# Minibinder design against a bacterial 4Fe-4S ferredoxin-type domain

A tryptophan at the very end of the chain is the most distinctive residue of this site on a bacterial 4Fe-4S ferredoxin-type domain-containing protein. It closes a proline-rich tail, and the site also takes in cysteine-bearing loops and short helices. The binder is a helical miniprotein of 92 residues. All structures and effects on binding described here come from computation, not experiment.

Target sequence: MGIEKIDYQRCNGCLQCWDTCPMDVIRVLGKTVYLAYPEDCMCCYLCELACPNDAIYVSPKRTKSKPLPW

Starting binder: SRIDRIIRIIEEMIDILEEIAEDAGMERKVKNFRKNYLKVKKKAKEEGLEELAENMAINAAWFGKELIVATGGKYEEQERRMKKLVKELGLN

A model of the two together, with the target as the first chain:
């Protein structure tokens, strides 16, 4: 359901996945990204497609009923 | 197509984000958002993924809400335009 894992063997620490996500899904501790609030993932694939090393996996199965801001 | 309509809505939302981005201190983040959105657009169109286009639009709308709140609500016209675009999505 949305973002499922970060492959740390592939990750180079560039932070692009954190930078591109407008939700508070990914956070940084030191130079390591981690999934802080994966339940807030909108399944937009921004992070997966931004990762230069294919370290991000987003499940195609989306949670419906996400609230709209307005 | 429905995907093409949603893409137009997303691109109008991103245009609004860019209008606010400098004052919000978010120019680099909005630029990167558009860059990566183009990859999502390609995937959604090539694979016929209406739900992905919808999810991307919802994500852009929340980014817009964040920027409007961060600038103290002074972008009332931009907020009104964002609200109209969210309504055009027809998701609720």
């Amino acid at each position: 359901m949305g973002i499922e894992k970060i492959d740390y063997q592939r990750c180079n620490g560039c932070l692009q996945c954190w930078d591109t996500c407008p939700m508070d899904v990914i956070r940084v501790l030191g130079k390591t990204v981690y999934l802080a609030y994966p339940e807030d993932c909108m399944c937009c694939y921004l992070c997966e497609l931004a990762c230069p090393n294919d370290a991000i996996y987003v499940s195609p199965k989306r949670t419906k009923s996400k609230p709209l801001p307005w | 197509s429905r995907i093409d309509r949603i893409i137009r809505i997303i691109e109008e939302m991103i245009d609004i984000l860019e209008e606010i981005a400098e004052d919000a201190g978010m120019e680099r983040k909005v630029k990167n958002f558009r860059k990566n959105y183009l990859k999502v657009k390609k995937k959604a169109k090539e694979e016929g993924l209406e739900e992905l286009a919808e999810n991307m639009a919802i994500n852009a709308a929340w980014f817009g809400k964040e920027l409007i709140v961060a600038t103290g609500g002074k972008y009332e016209e931009q907020e009104r335009r964002m609200k109209k675009l969210v309504k055009e999505l027809g998701l609720n």

Edits always refer to the binder, and each round is made on, and compared with, the best design so far.

Round 1. The edit p.Glu51Trp, in helix 3, replaces a glutamate that lies against target Arg62 and forms a salt bridge with it. The modelled interface improves, and the edit is kept. Trp51 rests on target Cys43 and Tyr45, while binder Asn55 loses its hydrogen bond to target Arg62. Burying the broad indole ring probably outweighs the lost polar contacts.

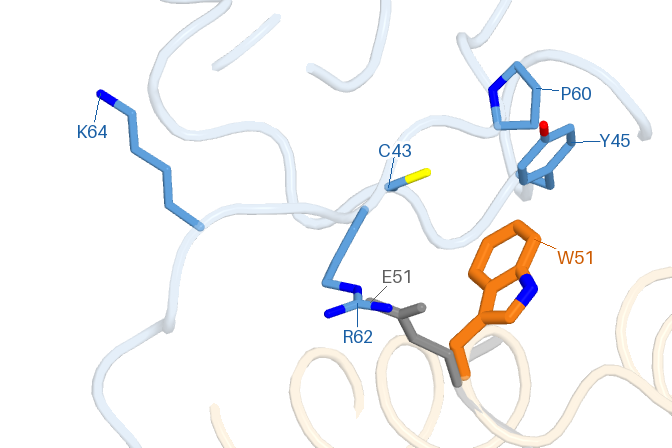
The p.Glu51Trp edit near target Cys43, Tyr45, Pro60 and Arg62, with the old side chain gray, the new one orange and target residues blue. In every panel, a dashed line is a polar contact in that particular model; some don't hold up in repeat predictions, and the text doesn't count them.

Round 2. Also in helix 3, p.Asn55Thr changes a residue that sits against target Met42 and Cys43 and hydrogen-bonds to their backbone. Predicted binding is sharply reduced, and Asn55 stays. The variant cannot be placed on the target with confidence. Threonine is shorter and branched, so it probably cannot reproduce the amide's bonds to this loop.

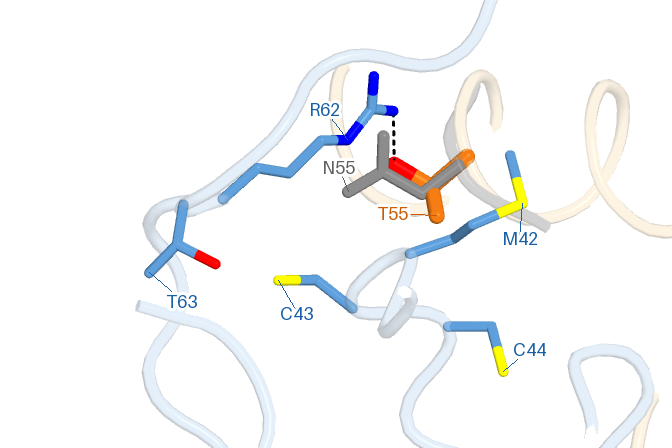
The p.Asn55Thr edit beside target Met42, Cys43 and Cys44.

Round 3. The edits are p.Arg28Glu + p.Lys29Arg + p.Lys65Glu + p.Val86Glu. Arg28 forms a salt bridge with target Asp19, and Lys29 grazes target Asp19 and Cys21. Lys65 lies on target Pro69 and Trp70, and Val86 on target Leu68 and Trp70. The variant ranks far worse and is dropped. No reliable complex emerges. An acid facing the aspartate and further acids against the nonpolar tail are plausible causes, but their effects cannot be separated.

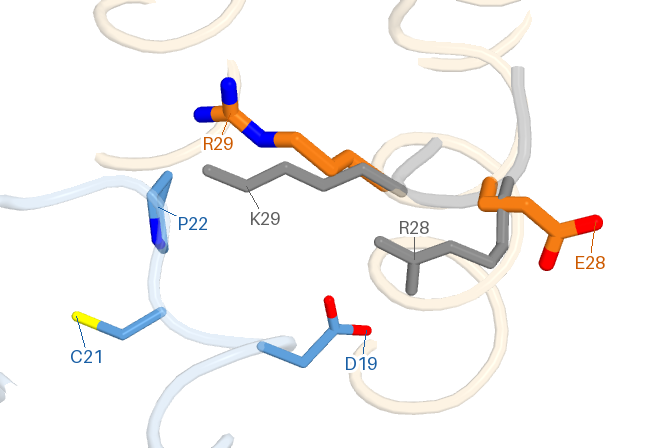
The p.Arg28Glu and p.Lys29Arg edits near target Asp19, Cys21 and Pro22, with the variant laid onto the earlier pose.

Round 4. With p.Trp51Phe, a smaller ring replaces the indole resting on target Cys43 and Tyr45. The modelled interface deteriorates greatly, so Trp51 remains. Phe51 meets target Pro60 instead, and binder Asn36 loses touch with target Ala50. An aromatic ring alone seems insufficient, perhaps because the indole's size and shape matter.

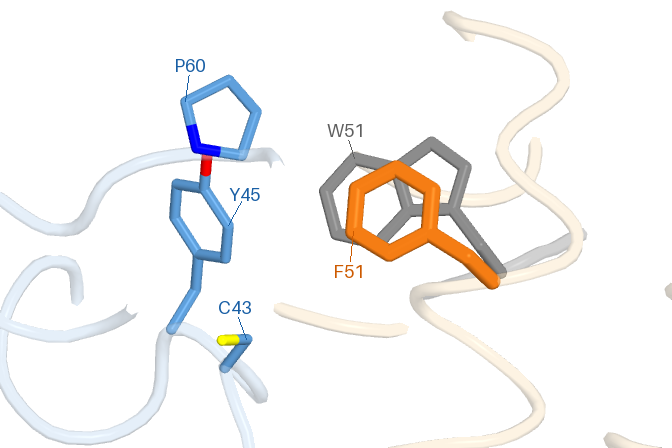
The p.Trp51Phe edit among target Cys43, Tyr45 and Pro60.

Round 5. The edit p.Trp51Met puts a flexible chain in place of the same ring on target Cys43 and Tyr45. Predicted binding is much reduced, and the edit is discarded. The binder's placement becomes uncertain. Since even the original glutamate supports a complex, being nonpolar is apparently not enough here, and a specific fit or pairing may be needed.

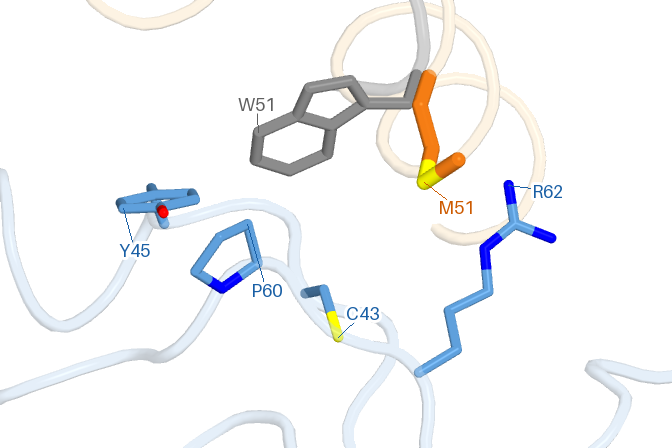
The p.Trp51Met edit near target Cys43, Tyr45, Pro60 and Arg62.

Round 6. In helix 2, p.Phe33Tyr adds a hydroxyl to a ring that lies against target Pro22 and Leu46. The variant ranks far better and becomes the best design so far. Tyr33 has the same partners and no new hydrogen bond to the target, so the contacts do not explain the gain. The hydroxyl might suit a partly exposed edge of this patch.

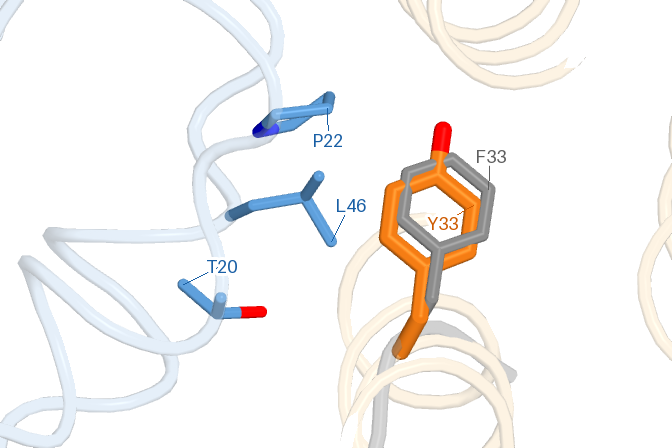
The p.Phe33Tyr edit beside target Thr20, Pro22 and Leu46.

Round 7. Further along helix 2, p.Lys39Tyr replaces a lysine that runs along target Leu49 and hydrogen-bonds to its backbone. The modelled interface deteriorates severely, and Lys39 is retained. Tyr39 finds no lasting partner, and binder Asn36 again parts from target Ala50. A rigid ring probably cannot match the way lysine combines a flexible nonpolar stem with a hydrogen-bonding tip.

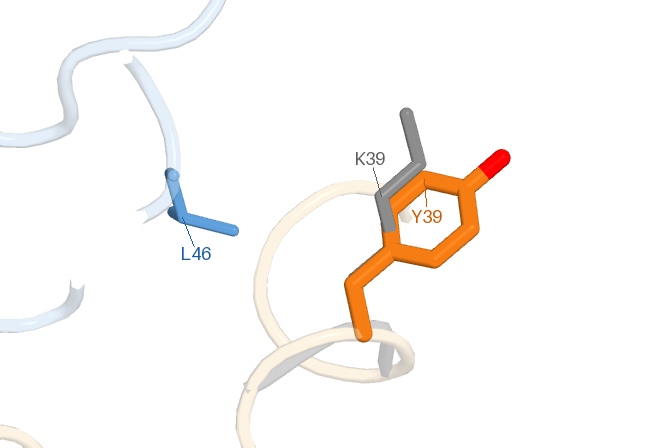
The p.Lys39Tyr edit with target Leu46, the old binder laid onto the new pose.

Round 8. The edit p.Lys87Arg falls in helix 4, at a residue with no persistent hold on the target. Predicted binding is essentially unchanged, and the edit is not adopted. Arg87 also stays clear of the target, which likely explains why exchanging the two positive residues matters little.

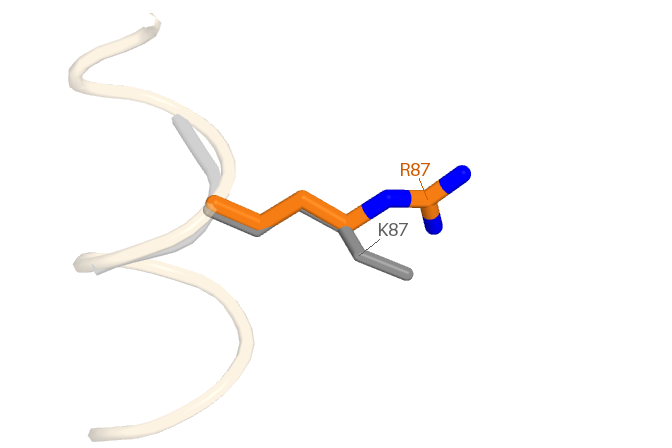
The p.Lys87Arg edit, with no target residue close enough to be drawn.

Round 9. In helix 2, p.Asn32Met removes an amide that hydrogen-bonds to target Asp19. The variant ranks worse and is set aside. Met32 only brushes target Asp19 and Thr20. The likely cost is the hydrogen bond, which methionine cannot donate to the carboxylate.

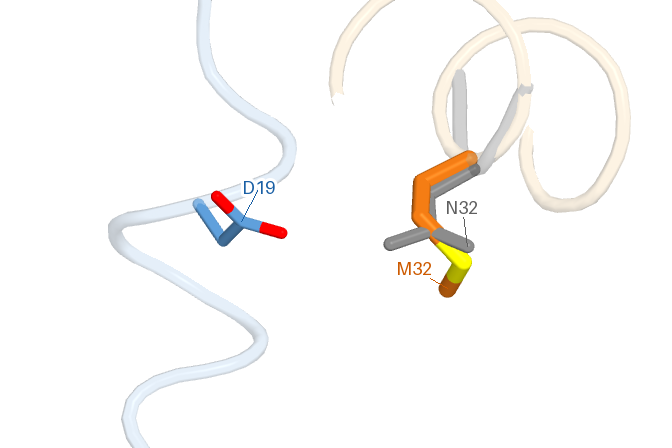
The p.Asn32Met edit beside target Asp19.

Round 10. This round combines p.Ala24Val + p.Lys31Arg + p.Glu66Met + p.Asn92Met. Ala24 and Lys31 have no regular target partner, while Glu66 grazes target Pro22 and the terminal Asn92 grazes target Leu68. Predicted binding is improved, and all four edits are carried forward. Met66 lightly touches target Pro22 and Met23, and the other new residues make no sustained contact. Elsewhere, binder Val86 gains target Pro69 and binder Leu89 gains target Leu68, while binder Glu79 gives up its hydrogen bond and packing with target Trp70. Better nonpolar cover of the tail may be responsible, but no single edit can take the credit.

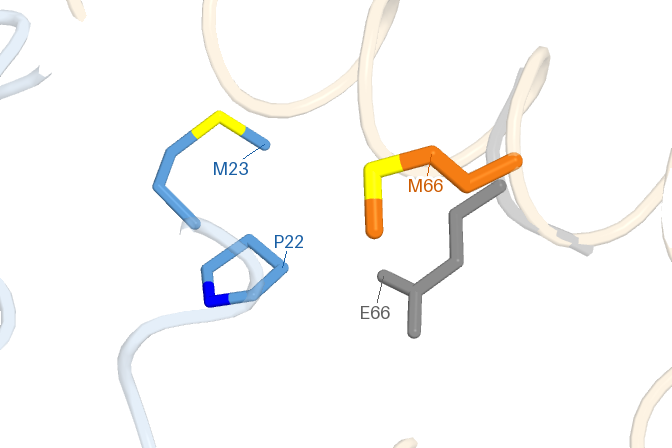
The p.Glu66Met edit near target Pro22 and Met23.

Round 11. The edits are p.Trp51Arg + p.Asn55Glu + p.Trp62Asn + p.Lys83His. Trp51 now lies on target Tyr45 and Pro60, and Asn55 bonds to the backbone of target Met42 and Cys43. Trp62 nestles among target Met23, Met42, Leu68 and Pro69 and hydrogen-bonds to the backbone of target Pro67, while Lys83 leans on target Trp70. The modelled interface deteriorates drastically, and none of the edits is kept. No dependable binding arrangement is found. Losing two large rings and the Asn55 amide together probably removes too much support, though individual blame cannot be assigned.

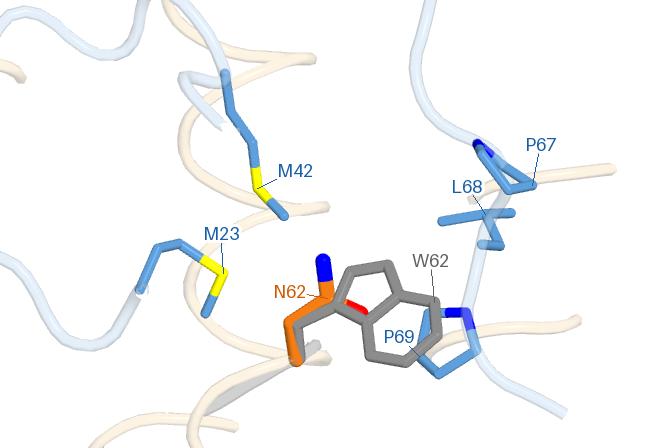
The p.Trp62Asn edit among target Met23, Met42, Pro67, Leu68 and Pro69, with the variant laid onto the earlier pose.

Round 12. In helix 4, p.Met82Leu alters a side chain that rests on target Trp70. The variant ranks about level, so Met82 stays. Leu82 keeps that contact, although binder Ile68 loses its own with the same ring. Either nonpolar chain seems adequate here.

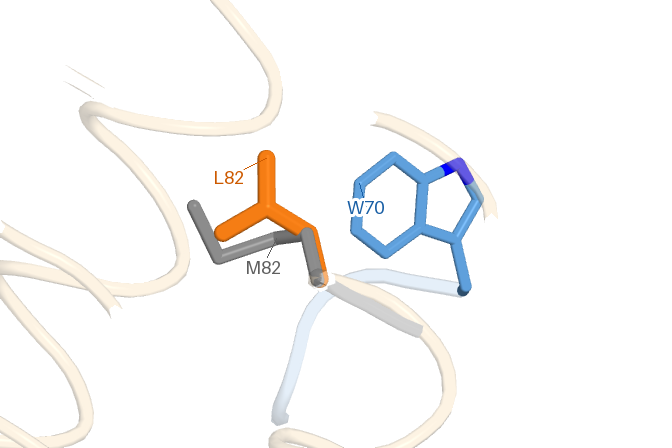
The p.Met82Leu edit beside target Trp70.

Round 13. This round makes p.Tyr33Phe + p.Trp62His + p.Lys65His + p.Met82Phe. Tyr33 covers target Pro22 and Leu46, and Trp62 sits between target Met23, Met42 and the tail, bonded to the Pro67 backbone. Lys65 lies on target Pro69 and Trp70, and Met82 on target Trp70. Predicted binding is greatly reduced, and the set is rejected. The model gives no trustworthy placement. Returning to Phe33 undoes the edit of round 6, and histidine probably fills less of the space around position 62, but the combination hides each edit's share.

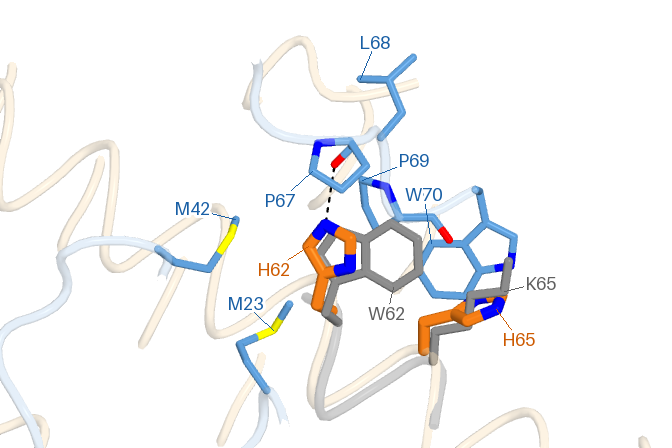
The p.Trp62His and p.Lys65His edits near target Met23, Met42 and Pro67 through Trp70.

Round 14. The edit p.Leu89Ile moves the branch point of a helix 4 side chain that touches target Leu68. The modelled interface is about as good as before, and Leu89 is retained. Ile89 meets the same leucine, suggesting that this contact tolerates a small change of shape.

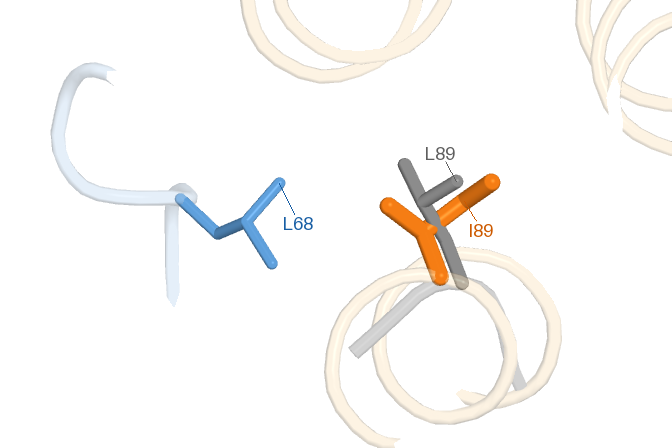
The p.Leu89Ile edit beside target Leu68.

Round 15. In helix 2, p.Asn36Val replaces a residue that hydrogen-bonds to target Thr20 and sits against target Ala50. Predicted binding is effectively unchanged, and Asn36 stays. Val36 lacks the hydrogen bond but lies against target Leu46 as well as Ala50. The added nonpolar contact may offset the loss.

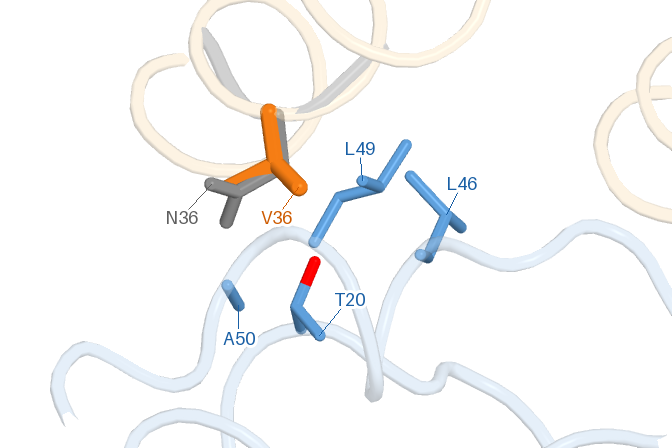
The p.Asn36Val edit among target Thr20, Leu46, Leu49 and Ala50.

Round 16. With p.Glu79Lys, the charge is reversed on a helix 4 residue that by now only skims target Trp70. The variant ranks about the same and is not taken forward. Lys79 is just as loosely engaged, so charge at this position appears to count for little.

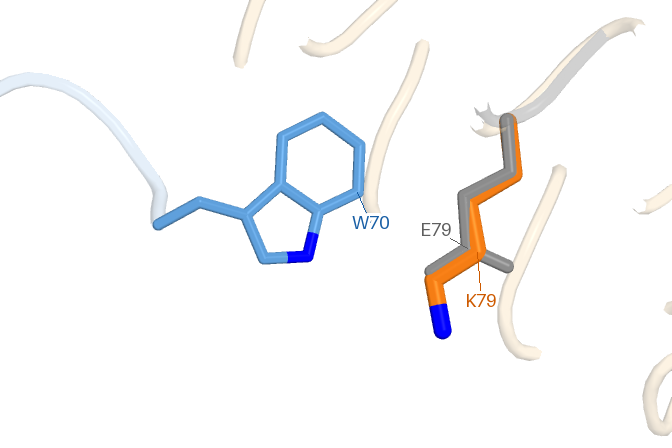
The p.Glu79Lys edit near target Trp70.

The best design overall is the one from round 10, which carries p.Ala24Val + p.Lys31Arg + p.Phe33Tyr + p.Glu51Trp + p.Glu66Met + p.Asn92Met. It ranks far better than the start, and its interface is predicted with confidence.

Final binder: SRIDRIIRIIEEMIDILEEIAEDVGMERKVRNYRKNYLKVKKKAKEEGLEWLAENMAINAAWFGKMLIVATGGKYEEQERRMKKLVKELGLM

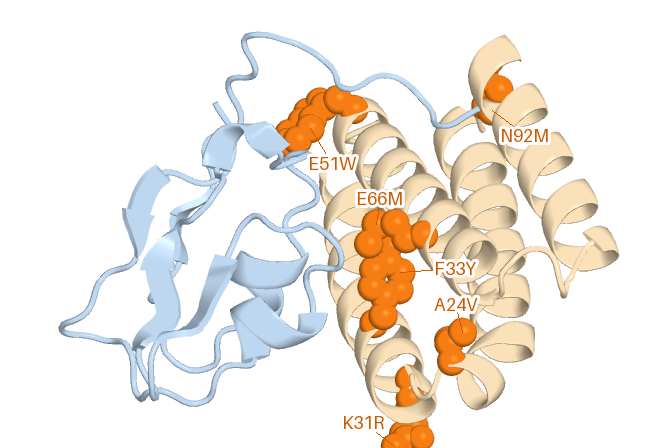
The final complex, with the target pale blue, the binder pale orange and side chains that differ from the start as orange spheres.

The predictions favor a binder that pairs well-fitted aromatic rings with precisely placed polar groups. The clearest preferences are for tyrosine at binder position 33, over target Pro22 and Leu46, and tryptophan at 51, against target Tyr45 and Pro60. Binder Asn55 and Lys39 supply hydrogen bonds to the target backbone, and Asn32 supplies one to target Asp19. That aspartate also pairs with binder Arg28, while binder Trp62 and Lys65, together with helix 4, cover the tail from target Pro67 to Trp70. Arg28, Trp62 and Lys65 are edited only in combinations, so their individual importance is less certain.

Binder positions 36, 79, 82, 87 and 89 accept the substitutions tried with little predicted effect. The predictions argue against phenylalanine or methionine at 51, replacing the hydrogen-bond donors at 32, 39 and 55 with the residues tried, and, more tentatively, shrinking Trp62 or placing acids against the target's Asp19 and nonpolar tail.